# Fitting a nanobody to a helix and a strand

The surface this nanobody covers is a short helix and a neighbouring strand at the end of the SSB domain of Helicobacter pylori single-stranded DNA-binding protein. Aromatic, aliphatic and polar side chains all share this patch.

Target: MFNKVIMVGRLTRNVELKYLPSGSAAATIGLATSRRFKKQDGTLGEEVCFIDARLFGRTAEIANQYLSKGSSVLIEGRLTYESWMDQTGKKNSRHTITADSLQFMD

Starting nanobody: EVQLVESGGGLVQPGGSLRLSCAASGFDFSSYPMSWVRQAPGKGLEWIGRIRASGSTYYNPSLKSLVTISRDNSKNTLYLQMNSLRAEDTATYYCARLEMIDVKTNEAFFIWGQGTTVTVSS

Structure prediction before any mutation:
């Protein structure tokens, strides 16, 4: 099976760093990516995609130290389906990127 | 092409002060966090600190009282101010820019300058 996500985007907020019960670091970064296109009336449109990404281990700590809201990055990883039951018993789900690598972009 | 060029090294007496500069080109300097690292003769690399694009700094706790990192985004220049220098501060000093993190290998990769040598000696 093949699952790969490659995205250039900007951080929508500062990095959220947490420590798992194992003691390992986990970072969540919010990303926005956009594409521009020409509308039927000849004006320029813009389509924005928002997605969170996760990093683990020492690299999560490094991301927290170096990345901030507005940082532009190239991320590579895989699309991950997350689901949980909230406090009211409602099922919730979303997709995130589990990062394999992250690189600063201009 | 990304280039980082350190300058300002030389011979300085114990107790002296020195300011190092790092001229950056080939990228949007104002958008990147930057770091200083040093390597004493025969020793490993020692991280000094980093400064975010915003100017927020964080230092190696063992060096915090001796160094100040600053930046001038209008000049694409990173600075390291060092005070009360001692012989143990003799090293080659490098500025560095984080290029990539590899989550699978748990590694970070930096672009380095060629370094500038500081010698603290009577």
């Amino acid at each position: 099976m093949f699952n790969k996500v490659i995205m250039v985007g900007r951080l929508t907020r500062n990095v959220e760093l947490k420590y798992l019960p194992s003691g390992s670091a986990a970072a969540t970064i919010g990303l926005a990516t956009s594409r521009r296109f020409k509308k039927q009336d000849g004006t320029l449109g813009e389509e924005v995609c928002f997605i969170d990404a996760r990093l683990f281990g020492r690299t999560a700590e490094i991301a927290n130290q170096y990345l901030s809201k507005g940082s532009s990055v190239l991320i590579e990883g895989r699309l991950t389906y997350e689901s949980w039951m909230d406090q009211t018993g409602k099922k919730n789900s979303r997709h995130t990127i589990t990062a394999d690598s992250l690189q600063f972009m201009d | 092409e990304v280039q980082l060029v350190e300058s300002g090294g030389g011979l300085v007496q114990p107790g002296g002060s020195l300011r190092l500069s790092c001229a950056a080109s080939g990228f949007d300097f104002s958008s990147y966090p930057m770091s200083w690292v040093r390597q004493a003769p025969g020793k490993g690399l020692e991280w000094i600190g980093r400064i975010r694009a915003s100017g927020s700094t964080y230092y190696n706790p063992s060096l915090k009282s001796l160094v100040t990192i600053s930046r001038d985004n209008s000049k694409n220049t990173l600075y390291l101010q060092m005070n009360s220098l001692r012989a143990e501060d003799t090293a080659t000093y490098y500025c560095a820019r984080l290029e990539m993190i590899d989550v699978k290998t748990n590694e970070a990769f930096f672009i380095w300058g060629q370094g500038t040598t500081v010698t603290v000696s009577s």

All structures and binding outcomes here are computed, not measured. Numbering runs sequentially along each chain, without an antibody scheme, and residues belong to the binder unless marked as the target's. Each step mutates the running best, initially the starting nanobody.

## Step 1: D28T, Y58S

Problem: D28 in CDR1 grazes target D106, and Y58 in CDR2 rests against target Q65. Do these mutations weaken or strengthen the predicted association?

Solution: Neither, so they are dropped. T28 hydrogen-bonds to target D106 while S58 hardly reaches target Q65, so gain and loss may cancel.

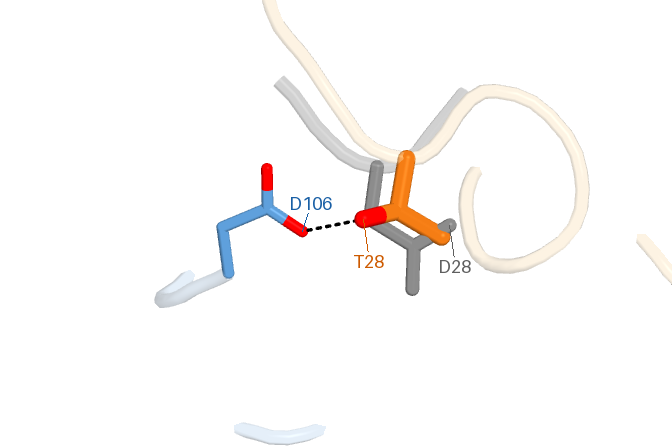
D28T beside target D106, with the old side chain in gray, the new one in orange and the target in blue. Each close-up shows one of several predicted models, with close polar atoms joined by dashes; the description keeps to bonds found in a majority of the models.

## Step 2: R52W, I101W

Problem: R52 in CDR2 hydrogen-bonds to the backbone of target N64 and Q65. I101 in CDR3 nestles against target T59, I62 and A63 and pairs backbones with target L102. What is the expected outcome of two tryptophans?

Solution: Binding is likely much impaired. No reliable pose emerges. Tryptophan may be too large for the space beside the helix, though either mutation could be responsible.

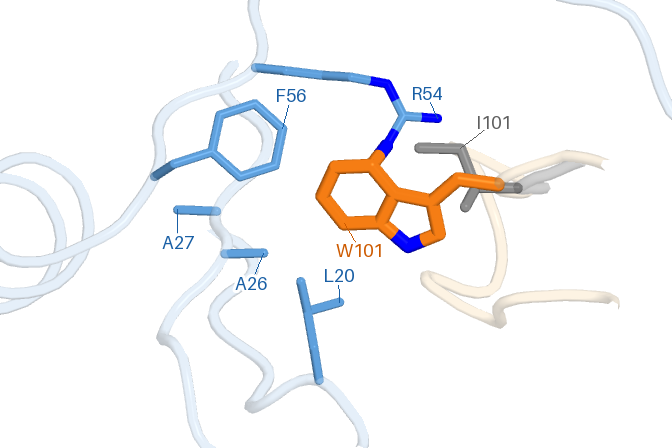
I101W with target L20, A26, A27, R54 and F56, the old binder overlaid on the new pose.

## Step 3: K104V, F110R

Problem: In CDR3, K104 lies against target D100 and F110 against target Y66. Should this variant bind worse than the running best?

Solution: Yes, far worse in the prediction, with no dependable pose. Losing a ring beside the tyrosine or a positive charge beside the aspartate could each contribute.

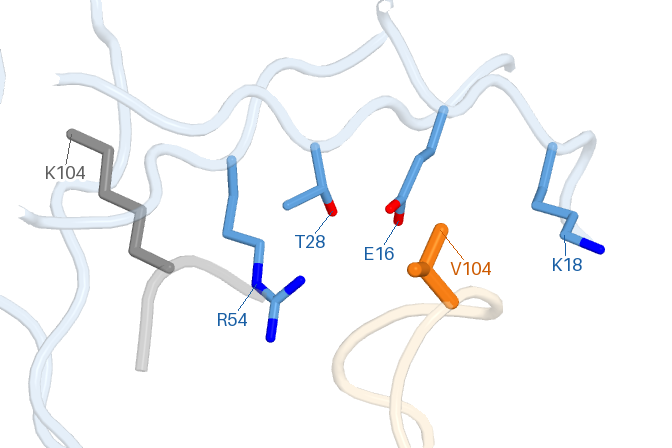
K104V with target E16, K18, T28 and R54, the old binder overlaid on the new pose.

## Step 4: E99N, M100R

Problem: In CDR3, E99 pairs backbones with target F104, and M100 leans on target Q103. Do these mutations do anything to predicted binding?

Solution: Not really, and they are set aside. Both contacts survive, probably because backbone pairing needs no particular side chain and arginine, like methionine, is long and flexible.

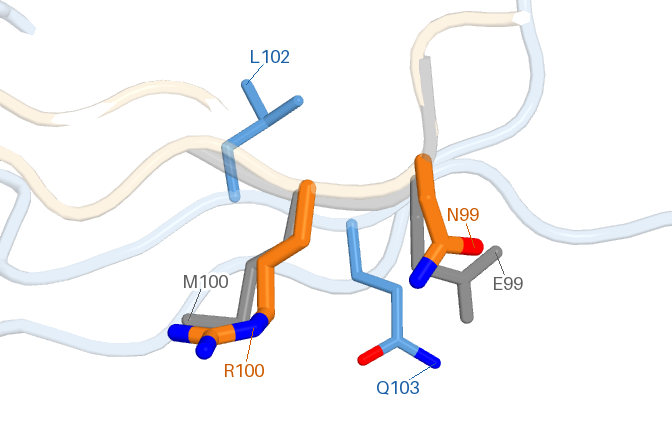
E99N and M100R beside target L102 and Q103.

## Step 5: D28T, R52S

Problem: D28 brushes target D106, while R52 bonds to the backbone of target N64 and Q65. Does this pair help, hurt or stay neutral?

Solution: It is predicted to be neutral and is not kept. T28 gains a backbone hydrogen bond to target D106, and S52 makes no lasting contact, suggesting that the arginine's bonds are dispensable.

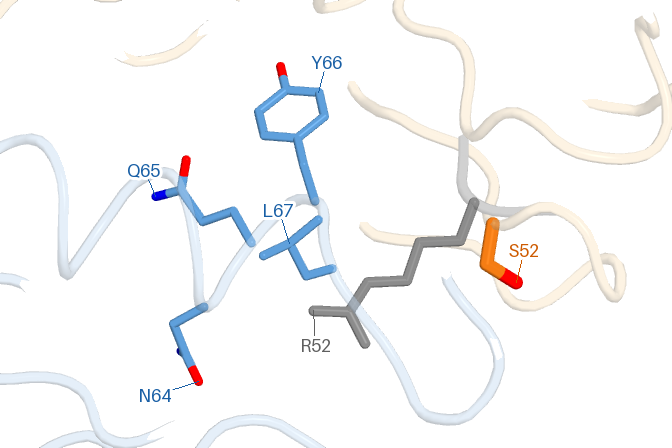
R52S beside target N64, Q65, Y66 and L67.

## Step 6: F27R, E99V

Problem: F27 in CDR1 just reaches target D106, and E99 pairs backbones with target F104. What verdict describes the predicted effect on binding?

Solution: Decline, probably. V99 keeps the pairing, but S35 and framework residue W47 lose hydrogen bonds to target Y66. Replacing a hydrophobic ring with a charge may unsettle CDR1, although F27R is not tested alone.

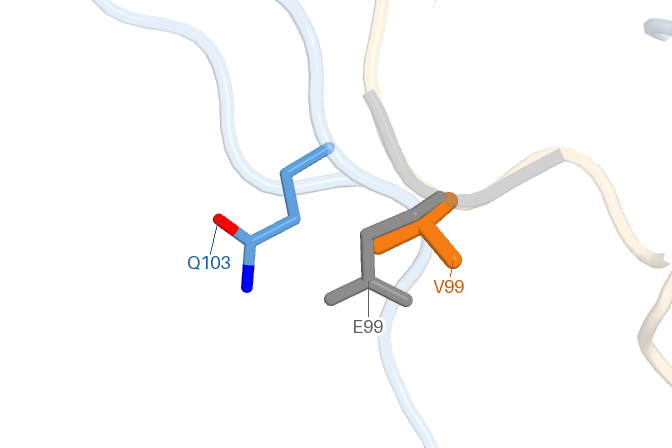
E99V beside target Q103.

## Step 7: L98F, M100N

Problem: L98 in CDR3 touches target Y66 and F104, and M100 touches target Q103. Does this variant weaken or strengthen the modelled association?

Solution: It weakens it. Both new residues keep those partners, but S35 loses its bond to target Y66 and V103 leaves target L55. The bulkier phenylalanine may shift the fit, or asparagine may cover the strand less well.

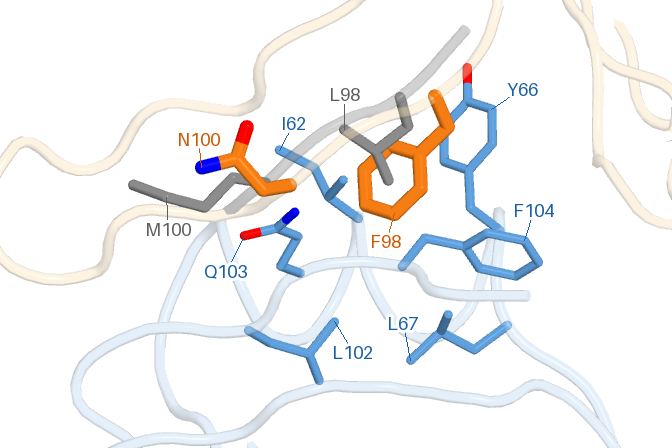
L98F and M100N among target I62, Y66, Q103 and F104.

## Step 8: R50Q, Y58T, M100Y, E107T

Problem: R50 in CDR2 hydrogen-bonds to target Q65 and lies against target Y66. Y58 meets target Q65, M100 meets target Q103, and E107 in CDR3 skims target T59. What outcome is expected relative to the running best?

Solution: Binding is likely severely impaired. Without a trustworthy pose, blame is hard to assign, but shortening both R50 and Y58 may loosen the hold on the helix.

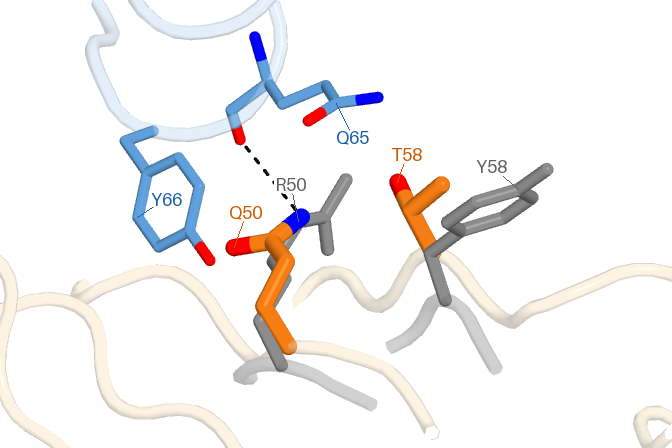
R50Q and Y58T with target Q65 and Y66.

## Step 9: M100Y, I101L

Problem: M100 rests on target Q103, while I101 contacts target T59, I62 and A63 and the backbone of target L102. Should this variant bind worse?

Solution: No, it is predicted to bind better and becomes the running best. Y100 adds packing and a hydrogen bond with target S101. L101 keeps the old contacts and also presses against target L102. Together they plausibly cover the strand more fully.

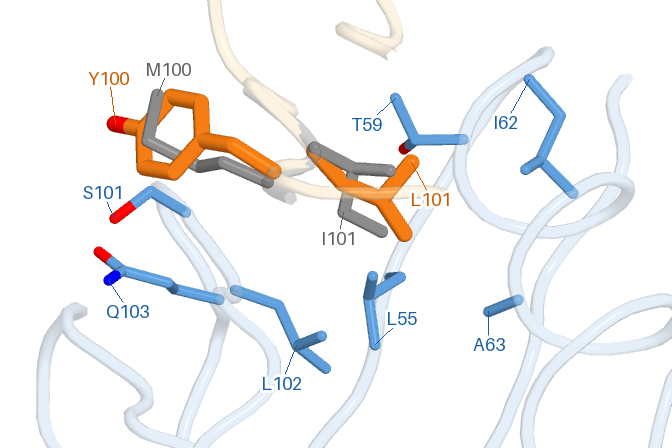
I101L and M100Y among target T59, I62, A63, S101, L102 and Q103.

## Step 10: D28T, S54D, E99V, K104R

Problem: D28 grazes target D106, S54 in CDR2 has no stable partner, E99 pairs backbones with target F104, and K104 touches target D100. Do these mutations affect binding at all?

Solution: Yes, they strengthen predicted binding, and all four carry forward. Apart from D54 brushing target S68, the contacts hardly change and do not explain the gain. Removing negative charge near the target's acidic end is one possibility.

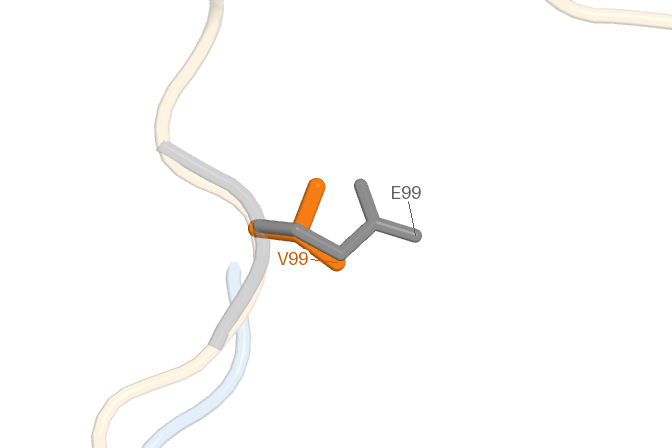
E99V, with no target residue close enough to draw.

## Step 11: R52S, Y58S

Problem: R52 bonds to the backbone of target N64 and Q65, and Y58 leans on target Q65. Are two serines helpful, harmful or neutral?

Solution: Neutral in the prediction, so the running best stands. Both contacts disappear, but W47 settles against target Q65 and Y66 and R50 reaches the backbone of target N64, perhaps compensating.

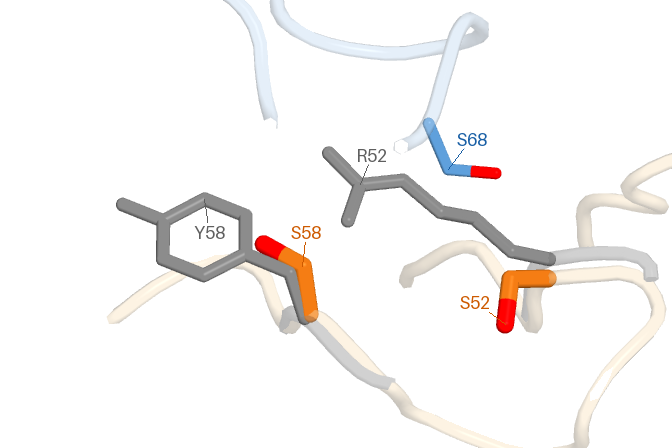
R52S and Y58S with target S68, the old binder overlaid on the new pose.

## Step 12: R50I, V99F, L101N, V103R

Problem: R50 holds target Q65 and Y66, while V99, L101 and V103 pair backbones with the target strand. L101 also meets the helix, and V103 sits against target L55, A99 and D100. What is the predicted consequence?

Solution: Decline, and a steep one. No convincing pose remains. Polar or charged groups at 101 and 103 probably suit their largely hydrophobic surroundings poorly, though the other mutations may contribute.

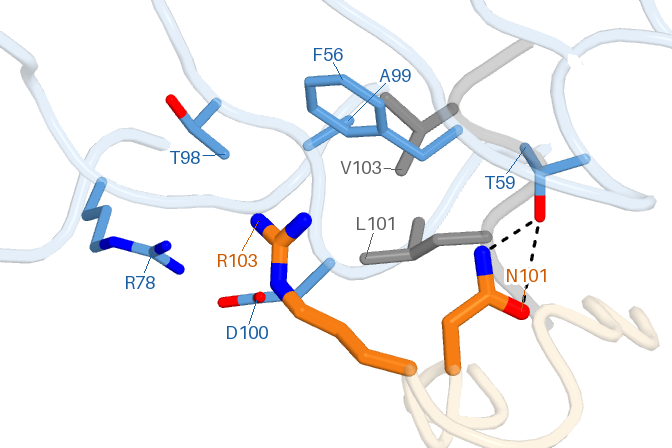
L101N and V103R with target F56, T59, R78, T98, A99 and D100, the old binder overlaid on the new pose.

## Step 13: R52T, Y100R, E107K, F109Y

Problem: R52 bonds to the target helix backbone, Y100 covers target S101 and Q103, E107 skims target T59, and F109 in CDR3 has no regular partner. Does the computed association weaken or strengthen?

Solution: It does neither, and nothing is kept. T52 touches target S68, and R100 both contacts and hydrogen-bonds to target Q103, which may make up for the lost ring.

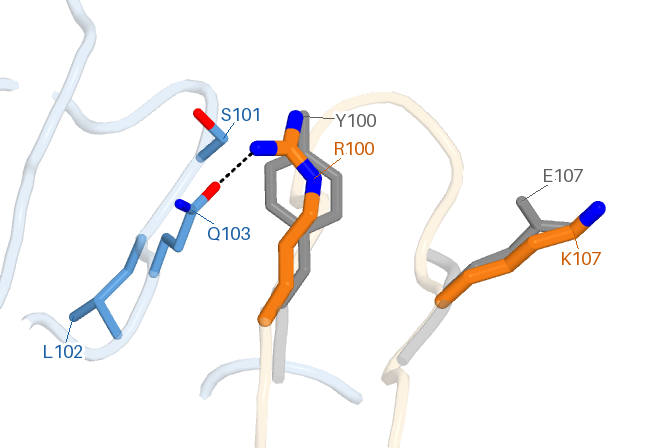
Y100R and E107K with target S101, L102 and Q103.

## Step 14: F27H, P33F

Problem: In CDR1, F27 grazes target D106, and P33 sits against target Y66 and F104. What is the expected binding outcome?

Solution: Likely greatly impaired. H27 has no lasting contact. F33 keeps proline's partners and adds target L67, but Y32 loses its hold on target D106. A large ring replacing compact, rigid proline may distort the loop.

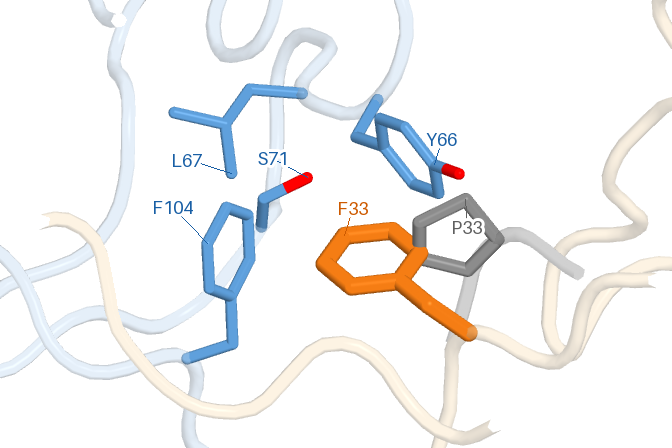
P33F among target Y66, L67, S71 and F104.

## Step 15: P33L, R104K

Problem: P33 touches target Y66 and F104, and R104 lies along target D100. Should this variant bind worse than the running best?

Solution: Yes, it is predicted to bind far worse. L33 and Y32 both lose target F104, while K104 stays on target D100. Since lysine serves at 104 in earlier designs, losing the proline is the likelier cause.

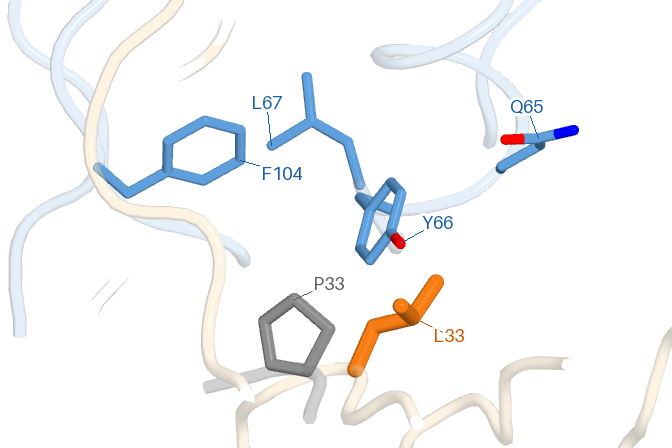
P33L among target Q65, Y66, L67 and F104.

## Step 16: V99L, E107K

Problem: V99 pairs backbones with target F104, and E107 just reaches target T59. Does this pair change predicted binding at all?

Solution: Not really, so it is dropped. Both contacts persist, although Y100 slips off target S101. Neither mutated side chain seems to engage the target much.

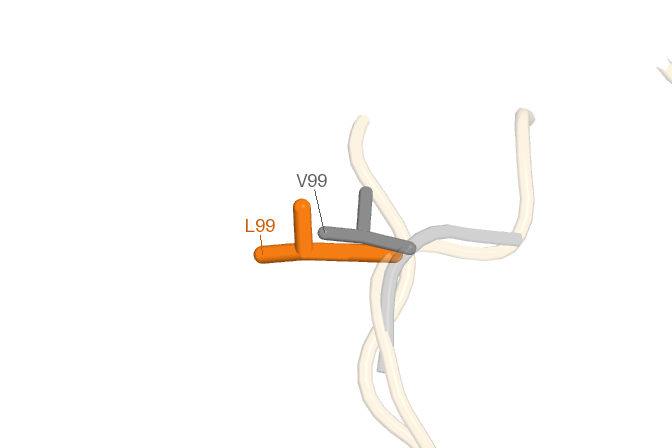
V99L, with no target residue near enough to show.

## Step 17: R52S, E107K

Problem: R52 bonds to the backbone of target N64 and Q65, and E107 brushes target T59. Does this combination help, hurt or stay neutral?

Solution: It helps slightly in the prediction and becomes the running best. S52 grazes target S68, W47 settles against target Q65 and Y66, and R50 bonds to the backbone of target N64. The same shifts accompany neutral steps 11 and 13, so they do not explain this small gain.

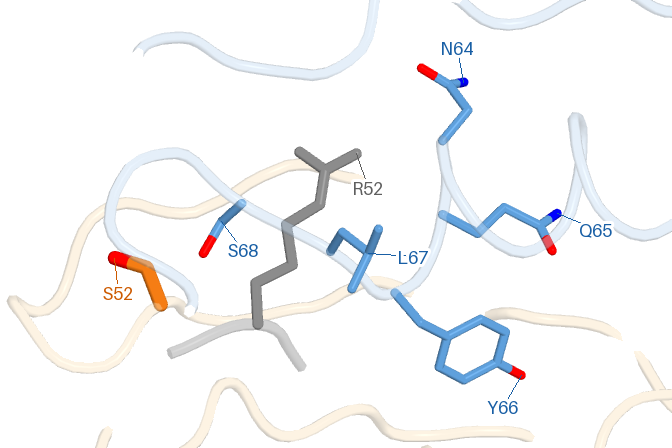
R52S beside target N64, Q65, Y66, L67 and S68.

## Step 18: T57A, V99L

Problem: T57 in CDR2 has no stable target contact, and V99 pairs backbones with target F104. Which word sums up the predicted effect?

Solution: None, so the running best stays. A57 remains out of contact and L99 keeps the pairing, again suggesting tolerant positions.

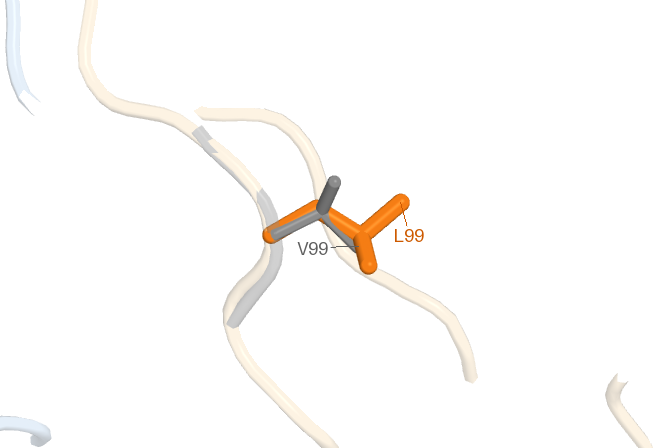
V99L, with no target residue within drawing range.

## What this target wants

The overall best comes from step 17 and carries D28T, R52S, S54D, E99V, M100Y, I101L, K104R and E107K. It is predicted to bind far better than the starting nanobody.

Final nanobody: EVQLVESGGGLVQPGGSLRLSCAASGFTFSSYPMSWVRQAPGKGLEWIGRISADGSTYYNPSLKSLVTISRDNSKNTLYLQMNSLRAEDTATYYCARLVYLDVRTNKAFFIWGQGTTVTVSS

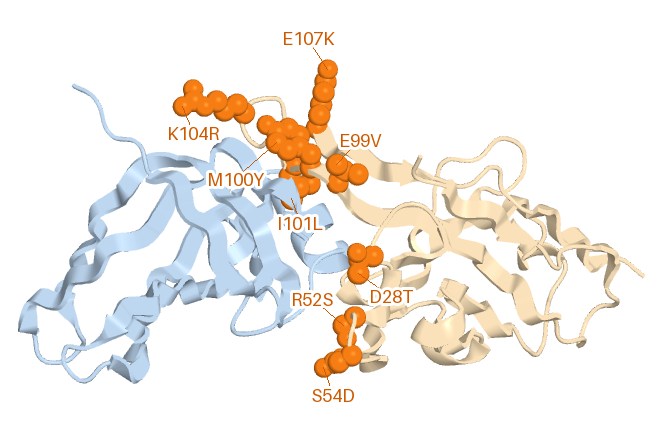
The final complex, with the target in pale blue, the binder in pale orange and the mutated side chains as orange spheres.

The predictions favor a CDR3 whose backbone at 99, 101 and 103 pairs with target F104, L102 and D100. Medium-sized hydrophobic side chains suit 101 and 103, with leucine against the helix and valine against target L55. Position 99 accepts several side chains, 100 suits a large one such as tyrosine or arginine, and R104 forms a salt bridge with target D100 in the final model.

They also favor a snug wrap around target Y66 and F104, made of compact P33, aliphatic L98 and aromatic Y32, W47 and F110, while the long R50 hydrogen-bonds to the backbone at the helix's end. Positions 52, 58 and 107 are more forgiving.

The clearest thing to avoid is replacing P33 with a larger residue. Predicted losses also accompany aromatic bulk at 98 or 101, polar or charged groups at 101, 103 or 110, and replacement of F27 or R50, although each of these appears only alongside other mutations.